Varying a minibinder against Rhodococcus rhodanese

A lone cysteine sits in a loop of this rhodanese from Rhodococcus, a member of a family known for transferring sulfur. Around it lie small polar residues, a nonpolar patch of phenylalanines and proline, and a rim of charges. This was the site addressed by a helical minibinder of 70 residues. All structures and changes in binding described here were computed, and none was observed in an experiment.

Target sequence: MSSELISPSEAVAGEATLVDVRSAPSRIEFGTLAGAIVVDKGDVAIEFGADNRDRSERIVVFCGSVEGSGPVVEKLKELGYTNVSHVDGGFPALRDDGLPIQGV

Starting binder sequence: SEEEEKLEKLLEVLRIQIKGDKKIYETLKPKVIARFYQRLEDNKDKPLVYVEEMMTDEVFDMVDEYLKNN

Predicted structure:
């Protein structure tokens, strides 16, 4: 079974839609992963639920921790996405791994 | 201490998010404190900002979870 929990290096290896689901104050204070799009947790169905959106798209979600991103992964699976993962250690692990952070 | 200063910052984040509601604060404050020290223990080999980044976002999730269930 493909792991849905992946490392920071795996998250940025290859093509993926990188999705930051942290609260806005967290993003403003600490920045976000360069290249990530921002989707509030309440907007996941709006952003990903369109009939014409490719359900095979590789999506990598991150939050302040895996406790926050896990429910989003499950919601995306419920919407029909087949290639969804989230980051072990969340945003802090992305920064700690030295990945590029941009201001919002 | 620096850890106590960050905890105070987190508790102020909580107060702002719940618009000063005293009942919600009394319920969630001990949970935020307990989780903060648990995260420090779980990540004792990381800089303090690592835990701060995690907890700043987690406070918002804790408030949302409380409001959803109450």
């Amino acid at each position: 079974m493909s792991s849905e929990l992946i490392s920071p290096s795996e998250a940025v290896a290859g093509e993926a839609t990188l999705v930051d689901v942290r609260s806005a104050p967290s993003r403003i204070e600490f920045g976000t992963l360069a290249g990530a799009i921002v989707v509030d947790k309440g907007d996941v169905a709006i952003e990903f639920g369109a009939d014409n959106r490719d359900r095979s798209e590789r999506i990598v979600v991150f939050c302040g921790s895996v406790e926050g991103s896990g429910p989003v992964v499950e919601k995306l699976k419920e919407l029909g996405y087949t290639n969804v993962s989230h980051v072990d250690g969340g945003f802090p692990a992305l920064r700690d791994d030295g990945l590029p952070i941009q201001g919002v | 201490s620096e850890e106590e200063e960050k905890l105070e910052k987190l508790l102020e984040v909580l107060r702002i998010q719940i618009k000063g509601d005293k009942k919600i604060y009394e319920t969630l404050k001990p949970k935020v404190i307990a989780r903060f020290y648990q995260r420090l223990e779980d990540n004792k080999d990381k800089p303090l900002v690592y835990v701060e980044e995690m907890m700043t976002d987690e406070v918002f999730d804790m408030v949302d979870e409380y409001l959803k269930n109450n």

The binder lay on the site mainly through its third helix. Each candidate was made from the best design so far, called the baseline, and compared with it. The starting design served as the first baseline.

The D61L candidate's predicted affinity for the target was lower than the baseline's. Asp61, on the binder's third helix, had formed a salt bridge with the target's Lys41. The variant could not be placed reliably on the target, but leucine has no charge to offer a lysine, so the missing pair was a likely cause.

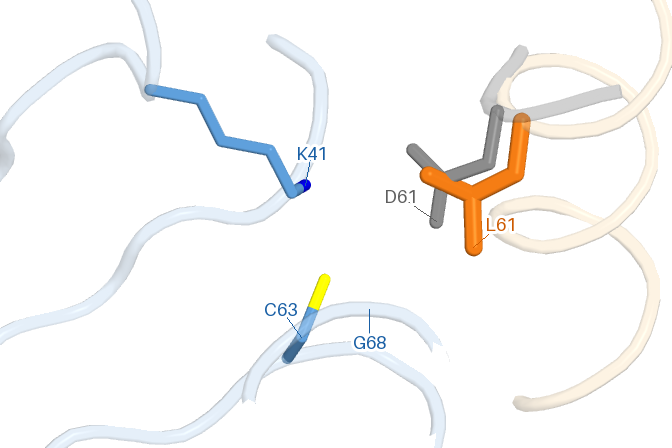
D61L beside target Lys41, Cys63 and Gly68, with the old side chain in gray, the new one in orange and target residues in blue. These views use one predicted model apiece and draw its polar contacts as dashes; the description keeps to bonds found in a majority of the models.

R39Q rendered the binder less potent at binding, as modelled. Arg39 had reached from the second helix to pair with the target's Glu67. Glutamine can form hydrogen bonds, but it is shorter and neutral, which probably made it a poor substitute. Its own contacts remained uncertain.

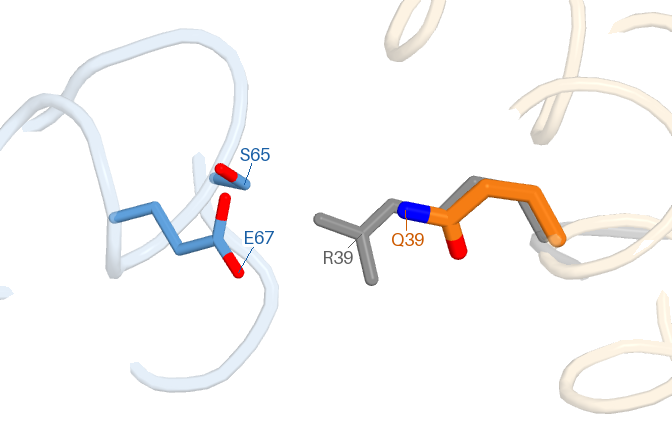
R39Q beside target Ser65 and Glu67.

For the candidate combining R39Y and F60N, computed affinity was lower. The mutations removed both the arginine that paired with target Glu67 and the third-helix phenylalanine that rested against target Ser23 and Pro25. No dependable arrangement of the complex emerged, and the cost could not be divided between the two.

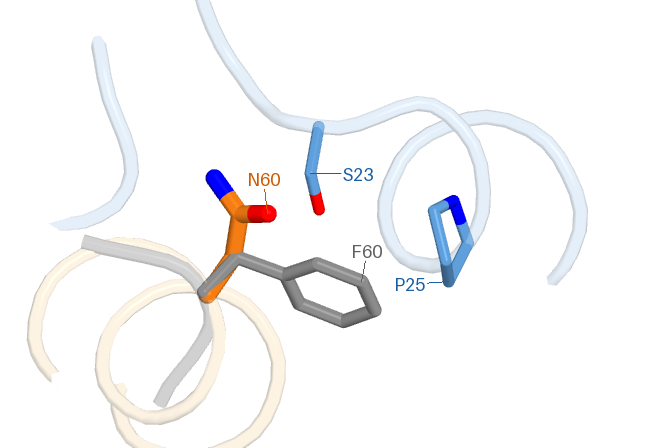
F60N beside target Ser23 and Pro25.

With L48F and Y50T applied, predicted binding stayed about the same, and the baseline was kept. Position 48, on the third helix, made no lasting target contact with either side chain. Binder Tyr50 had covered the target's Pro92, Ala93 and Asp96, while the smaller threonine kept Pro92 and hydrogen-bonded to Arg95. Elsewhere, binder Val49 met target Phe30, and binder Lys46 lost its salt bridge to target Asp96. The gains and losses may have cancelled.

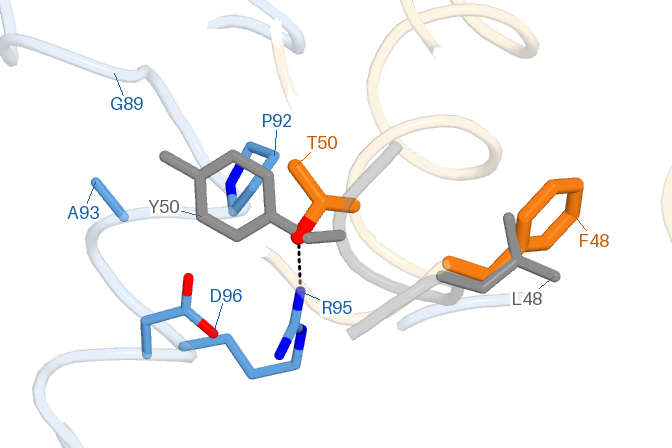
Y50T and L48F with target Pro92, Ala93, Arg95 and Asp96.

The D57R candidate's affinity appeared far lower than the baseline's in the prediction. Binder Asp57, on the third helix, had nestled against the target's Arg22, Ser26 and Gly64, with hydrogen bonds to the backbone of Ser23 and Gly64 and to the side chains of Ser23 and Ser26. A compact carboxylate suits such a cluster of hydrogen-bond donors. Arginine, long and itself a donor, presumably could not fill that role, and the variant had no reliable placement.

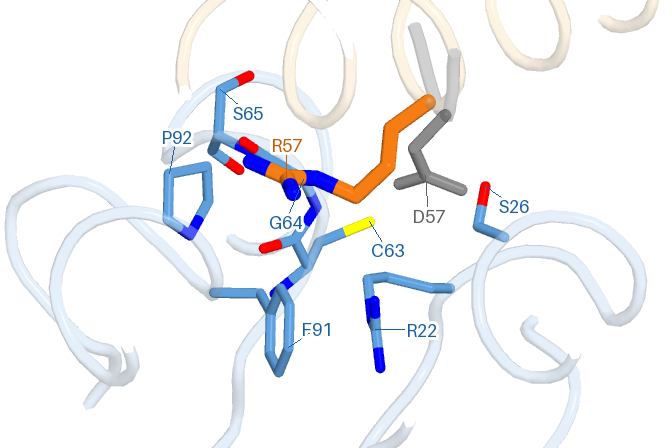
D57R laid onto the earlier design's pose, near target Arg22, Ser26, Cys63 and Gly64.

M54H made the design a far weaker binder by computation. Met54, also on the third helix, had leaned on the target's Ser65. A rigid, polar ring may fit beside that loop less easily than a flexible methionine, but the histidine's position was unresolved, and the modest original contact did not explain so large a drop.

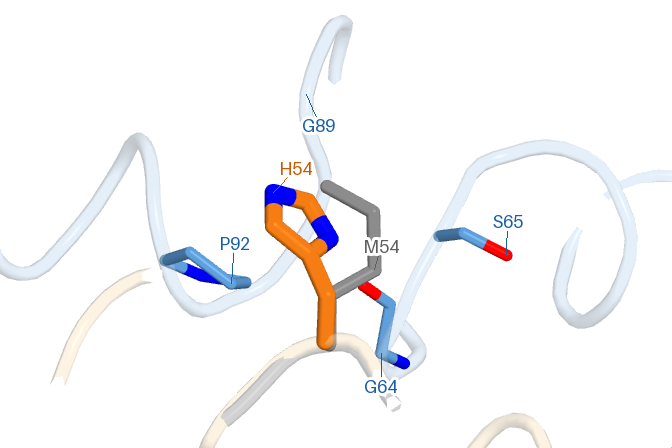
M54H near target Gly64, Ser65, Gly89 and Pro92.

For E52L together with M54Y, predicted affinity fell below the baseline's. Binder Glu52 had lain against target Phe30, close to the like charge of target Glu29. Leucine would remove that repulsion, while tyrosine would put another ring where Met54 had met target Ser65. The ring may have been the trouble, as with histidine, but the complex was too uncertain to tell and neither mutation was tested alone.

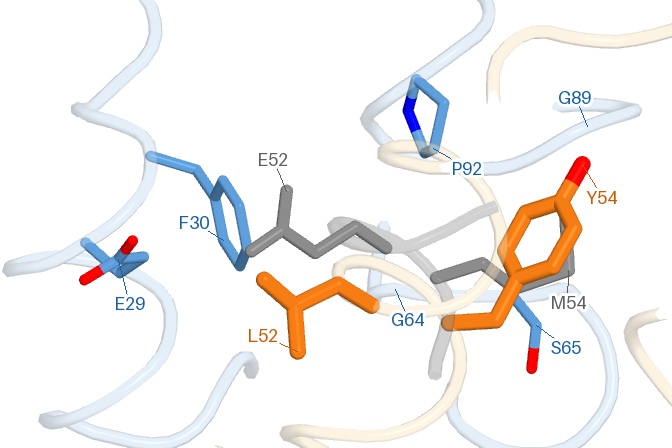
M54Y and E52L with target Glu29, Phe30, Ser65 and Pro92.

With Y50K applied, binding was expected to be greatly reduced. The tyrosine had spread over the target's Pro92, Ala93 and Asp96, and the lysine variant could not be positioned with confidence. Since threonine had been tolerated here, loss of the ring seemed an insufficient explanation. A positive charge near target Arg95 may have hurt, even with Asp96 close by.

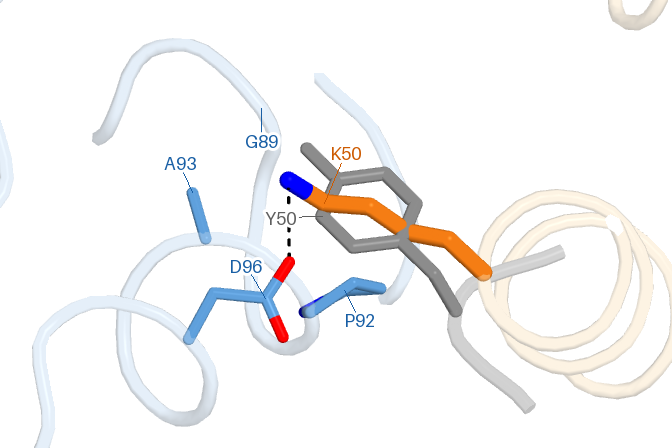
Y50K near target Gly89, Pro92, Ala93 and Asp96.

The E53M candidate's predicted affinity was far higher than the baseline's. Glu53, on the third helix, had sat against the target's Phe30, Phe91, Pro92 and Arg95, forming a salt bridge with the arginine. Methionine gave up the bridge but kept all those neighbours, and binder Met54 now touched Pro92 too. Burying a carboxylate among nonpolar rings strips it of water at a high cost, so a flexible hydrophobic chain probably suited this patch better. This candidate became the baseline.

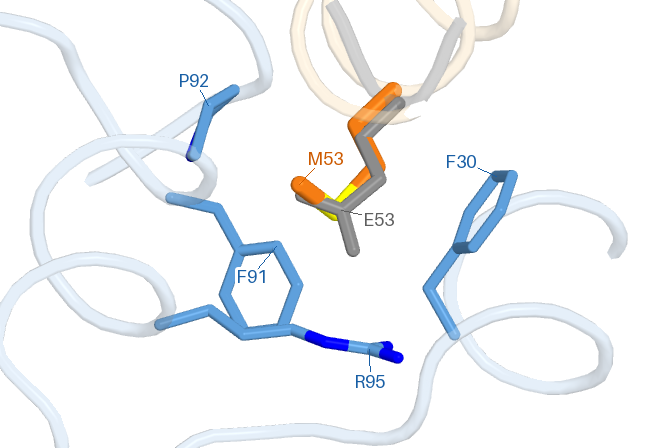
E53M among target Phe30, Phe91, Pro92 and Arg95.

R39W left the binder less potent in the model than the new baseline. Tryptophan settled against target Ser65 and gave up the salt bridge to target Glu67. The binder's Arg35 took over that pairing, but its Glu58 lost a hydrogen bond to Ser65. The substitute bridge and added packing apparently did not make up for the arginine at position 39.

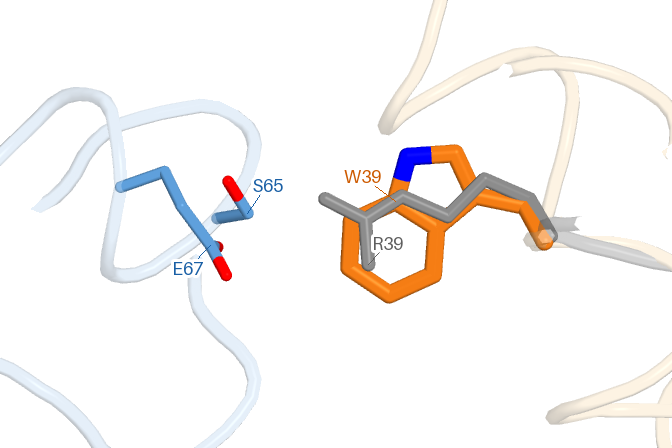
R39W beside target Ser65 and Glu67.

For Y50T alone, computed affinity was similar to the baseline's, and the mutation was not carried forward. Threonine held on to target Pro92 but let go of Ala93 and Asp96. Binder Thr56 gained contact with target Pro25, while the binder's Lys46 and Met54 parted from target Asp96 and Pro92, respectively. A small neutral residue touching the proline seemed to be enough here.

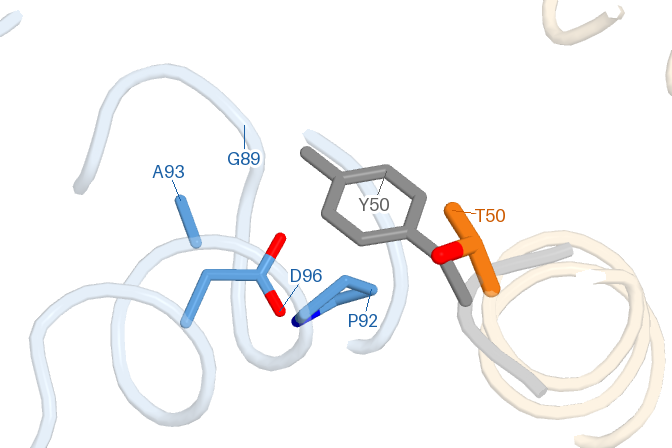
Y50T near target Gly89, Pro92, Ala93 and Asp96.

With E52K applied, predicted binding was sharply reduced. Locally the swap looked attractive: lysine stayed against target Phe30 and turned the repulsion with target Glu29 into a salt bridge. However, Lys9 on the binder's first helix lost its own bridge to Glu29, and binder Met54 slipped off target Pro92, although Thr56 gained target Pro25. The new lysine may simply have displaced an existing partner, though that hardly accounted for the size of the loss.

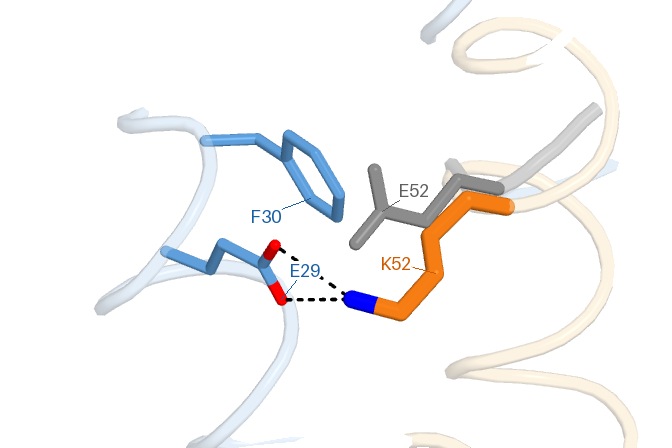
E52K beside target Glu29 and Phe30.

The candidate carrying Y37Q and F60V showed higher modelled affinity than the baseline. Position 37, on the second helix, had no stable contact with the target before or after. Valine at position 60 covered target Ser23 and Pro25 as phenylalanine had. The binder's Val13 and Thr56 also came against Pro25, and its Met54 traded target Pro92 for Gly64. The smaller side chain may have let the helices settle closer, but neither mutation could be credited alone. Both joined E53M in the baseline.

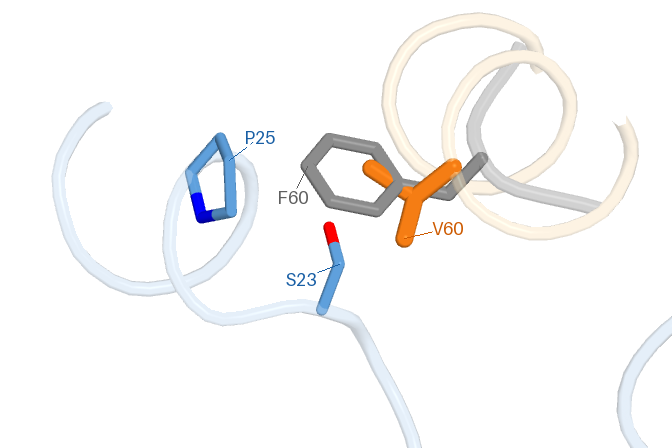
F60V beside target Ser23 and Pro25.

Y50K and D57I together rendered the binder far less potent, according to the prediction, and no trustworthy complex resulted. Tyr50 had rested on target Pro92, while Asp57 had been hydrogen-bonded to target Ser23, Ser26 and Gly64, right beside Cys63. An isoleucine side chain cannot make those bonds. Because Y50K had already been very costly alone, the share due to D57I was unknown.

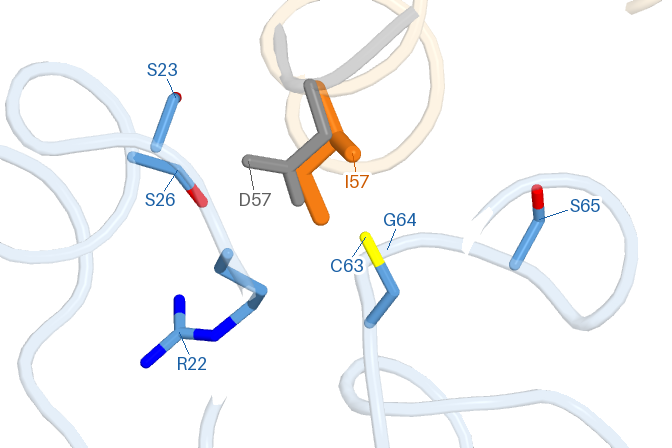
D57I laid onto the earlier design's pose, near target Arg22, Ser23, Ser26, Cys63 and Gly64.

For V49D, expected affinity was lower than the baseline's. Val49, on the third helix, had only grazed target Phe30. Aspartate formed a salt bridge with target Arg95, while binder Met54 lost contact with target Gly64. A charge pair at the edge of an interface often gains little over contact with water, and this one perhaps did not repay the disturbed packing.

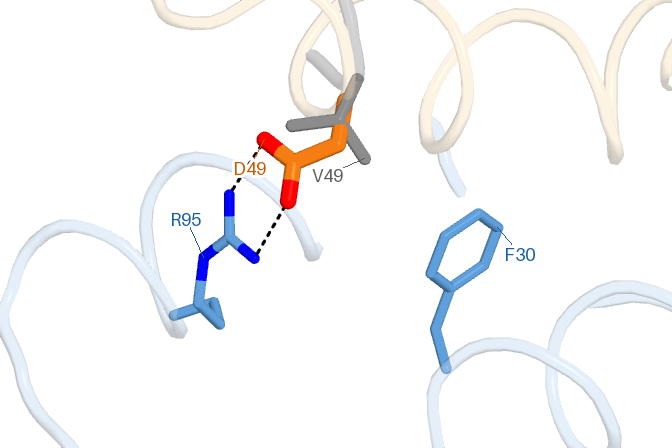
V49D beside target Phe30 and Arg95.

With E58D applied, binding was predicted to be enhanced. Glu58, on the third helix, had hydrogen-bonded to target Ser65 but sat near the negative charge of target Glu67. The shorter aspartate only brushed Ser65 and no longer crowded Glu67. Binder Arg39 picked up a hydrogen bond to Ser65, though Met54 lost its contact with target Gly64. Easing the repulsion while the serine kept a partner was a plausible source of the gain, and E58D entered the baseline.

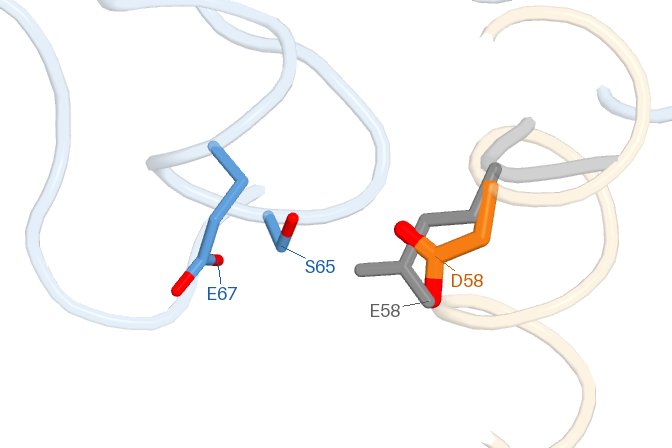
E58D beside target Ser65 and Glu67.

The candidate with E52M and T56S had lower computed affinity than that baseline. Methionine removed the like charge near target Glu29 but scarcely reached Phe30. Binder Thr56 had fitted against the target's Pro25, Ser26 and Phe30, whereas serine, lacking the methyl group, kept only Ser26 and added a backbone hydrogen bond to Ser23. Binder Val49 moved onto Phe30, yet thinner packing at either mutated position may have outweighed these gains.

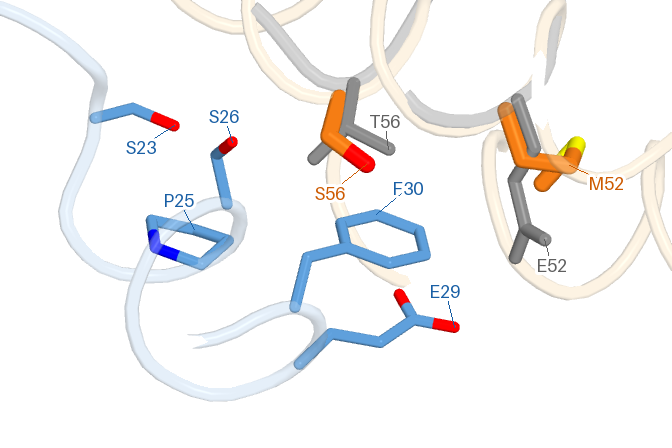
T56S and E52M with target Ser23, Pro25, Ser26, Glu29 and Phe30.

V13Y combined with D57Y made the binder much weaker in the model. Val13, on the first helix, had touched target Pro25, and Asp57 had occupied the polar niche by target Ser23, Ser26 and Gly64. Neither tyrosine could be located with confidence. A bulky ring seemed ill suited to that niche, although position 13 may also have contributed.

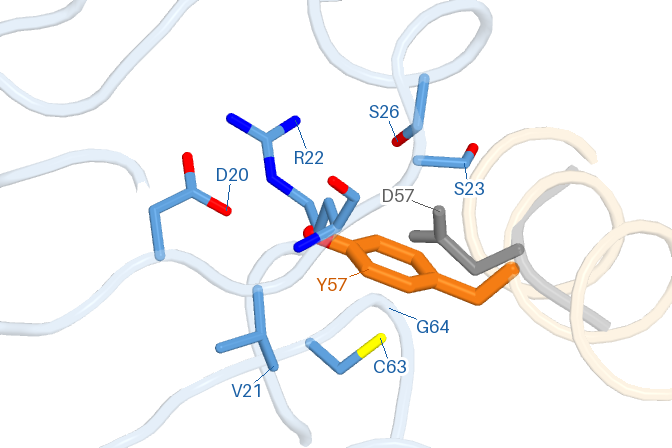
D57Y near target Arg22, Ser23, Ser26, Cys63 and Gly64.

For E52G with D57A, predicted affinity was far below the baseline's, and the bound arrangement was uncertain. Glycine removed the side chain that had lain on target Phe30, and it also tends to destabilize helices. Alanine should have fitted where Asp57 sat, but without its hydrogen bonds. This suggested that small size was not sufficient at position 57, though the two effects were not separated.

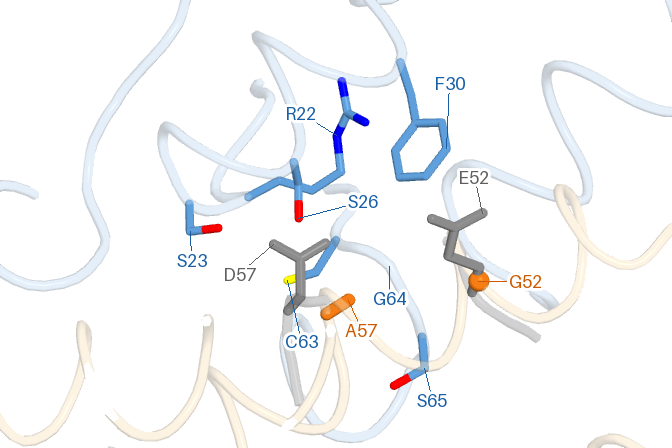
D57A and E52G with target Ser23, Ser26, Phe30, Cys63 and Gly64.

The best design overall carried Y37Q, E53M, E58D and F60V. Its predicted binding ranked far above that of the start, and its interface was modelled with confidence.

Final binder sequence: SEEEEKLEKLLEVLRIQIKGDKKIYETLKPKVIARFQQRLEDNKDKPLVYVEMMMTDDVVDMVDEYLKNN

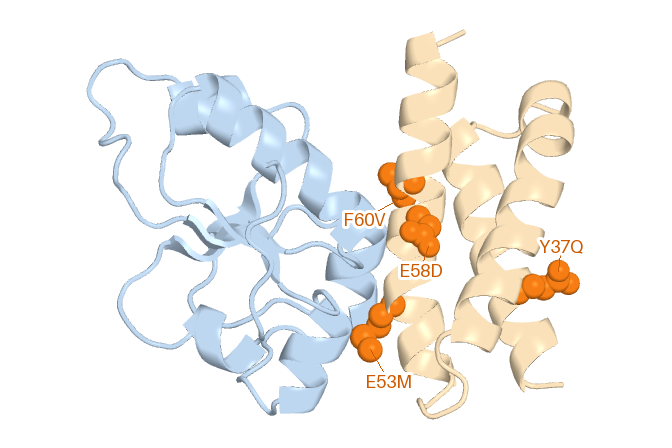
The whole final complex, with the target in pale blue, the binder in pale orange and side chains that differ from the start as orange spheres.

The predictions favored a binder with two kinds of anchor on its third helix. One was an aspartate at position 57, accepting hydrogen bonds from target Ser23, Ser26 and Gly64 beside the cysteine. Every candidate that replaced it fared far worse, though only arginine was tried alone. The other was a methionine at position 53, lying against target Phe30, Phe91 and Pro92, where a hydrophobic chain did much better than a salt-bridged glutamate.

Around these anchors, the favored design set its Val13, Thr56 and Val60 against target Pro25, and paired its Lys9, Arg39 and Asp61 with target Glu29, Glu67 and Lys41, respectively. It kept Glu52 and Met54 and used the shorter acid at position 58, while position 50 accepted either tyrosine or threonine. The predictions argued against rings at binder positions 39 and 54, lysine at 50 or 52, and aspartate at 49. On this target, they rewarded keeping the charge pairs at binder positions 39 and 61, while the new salt bridges from positions 49 and 52 came with lost contacts elsewhere and weaker modelled binding.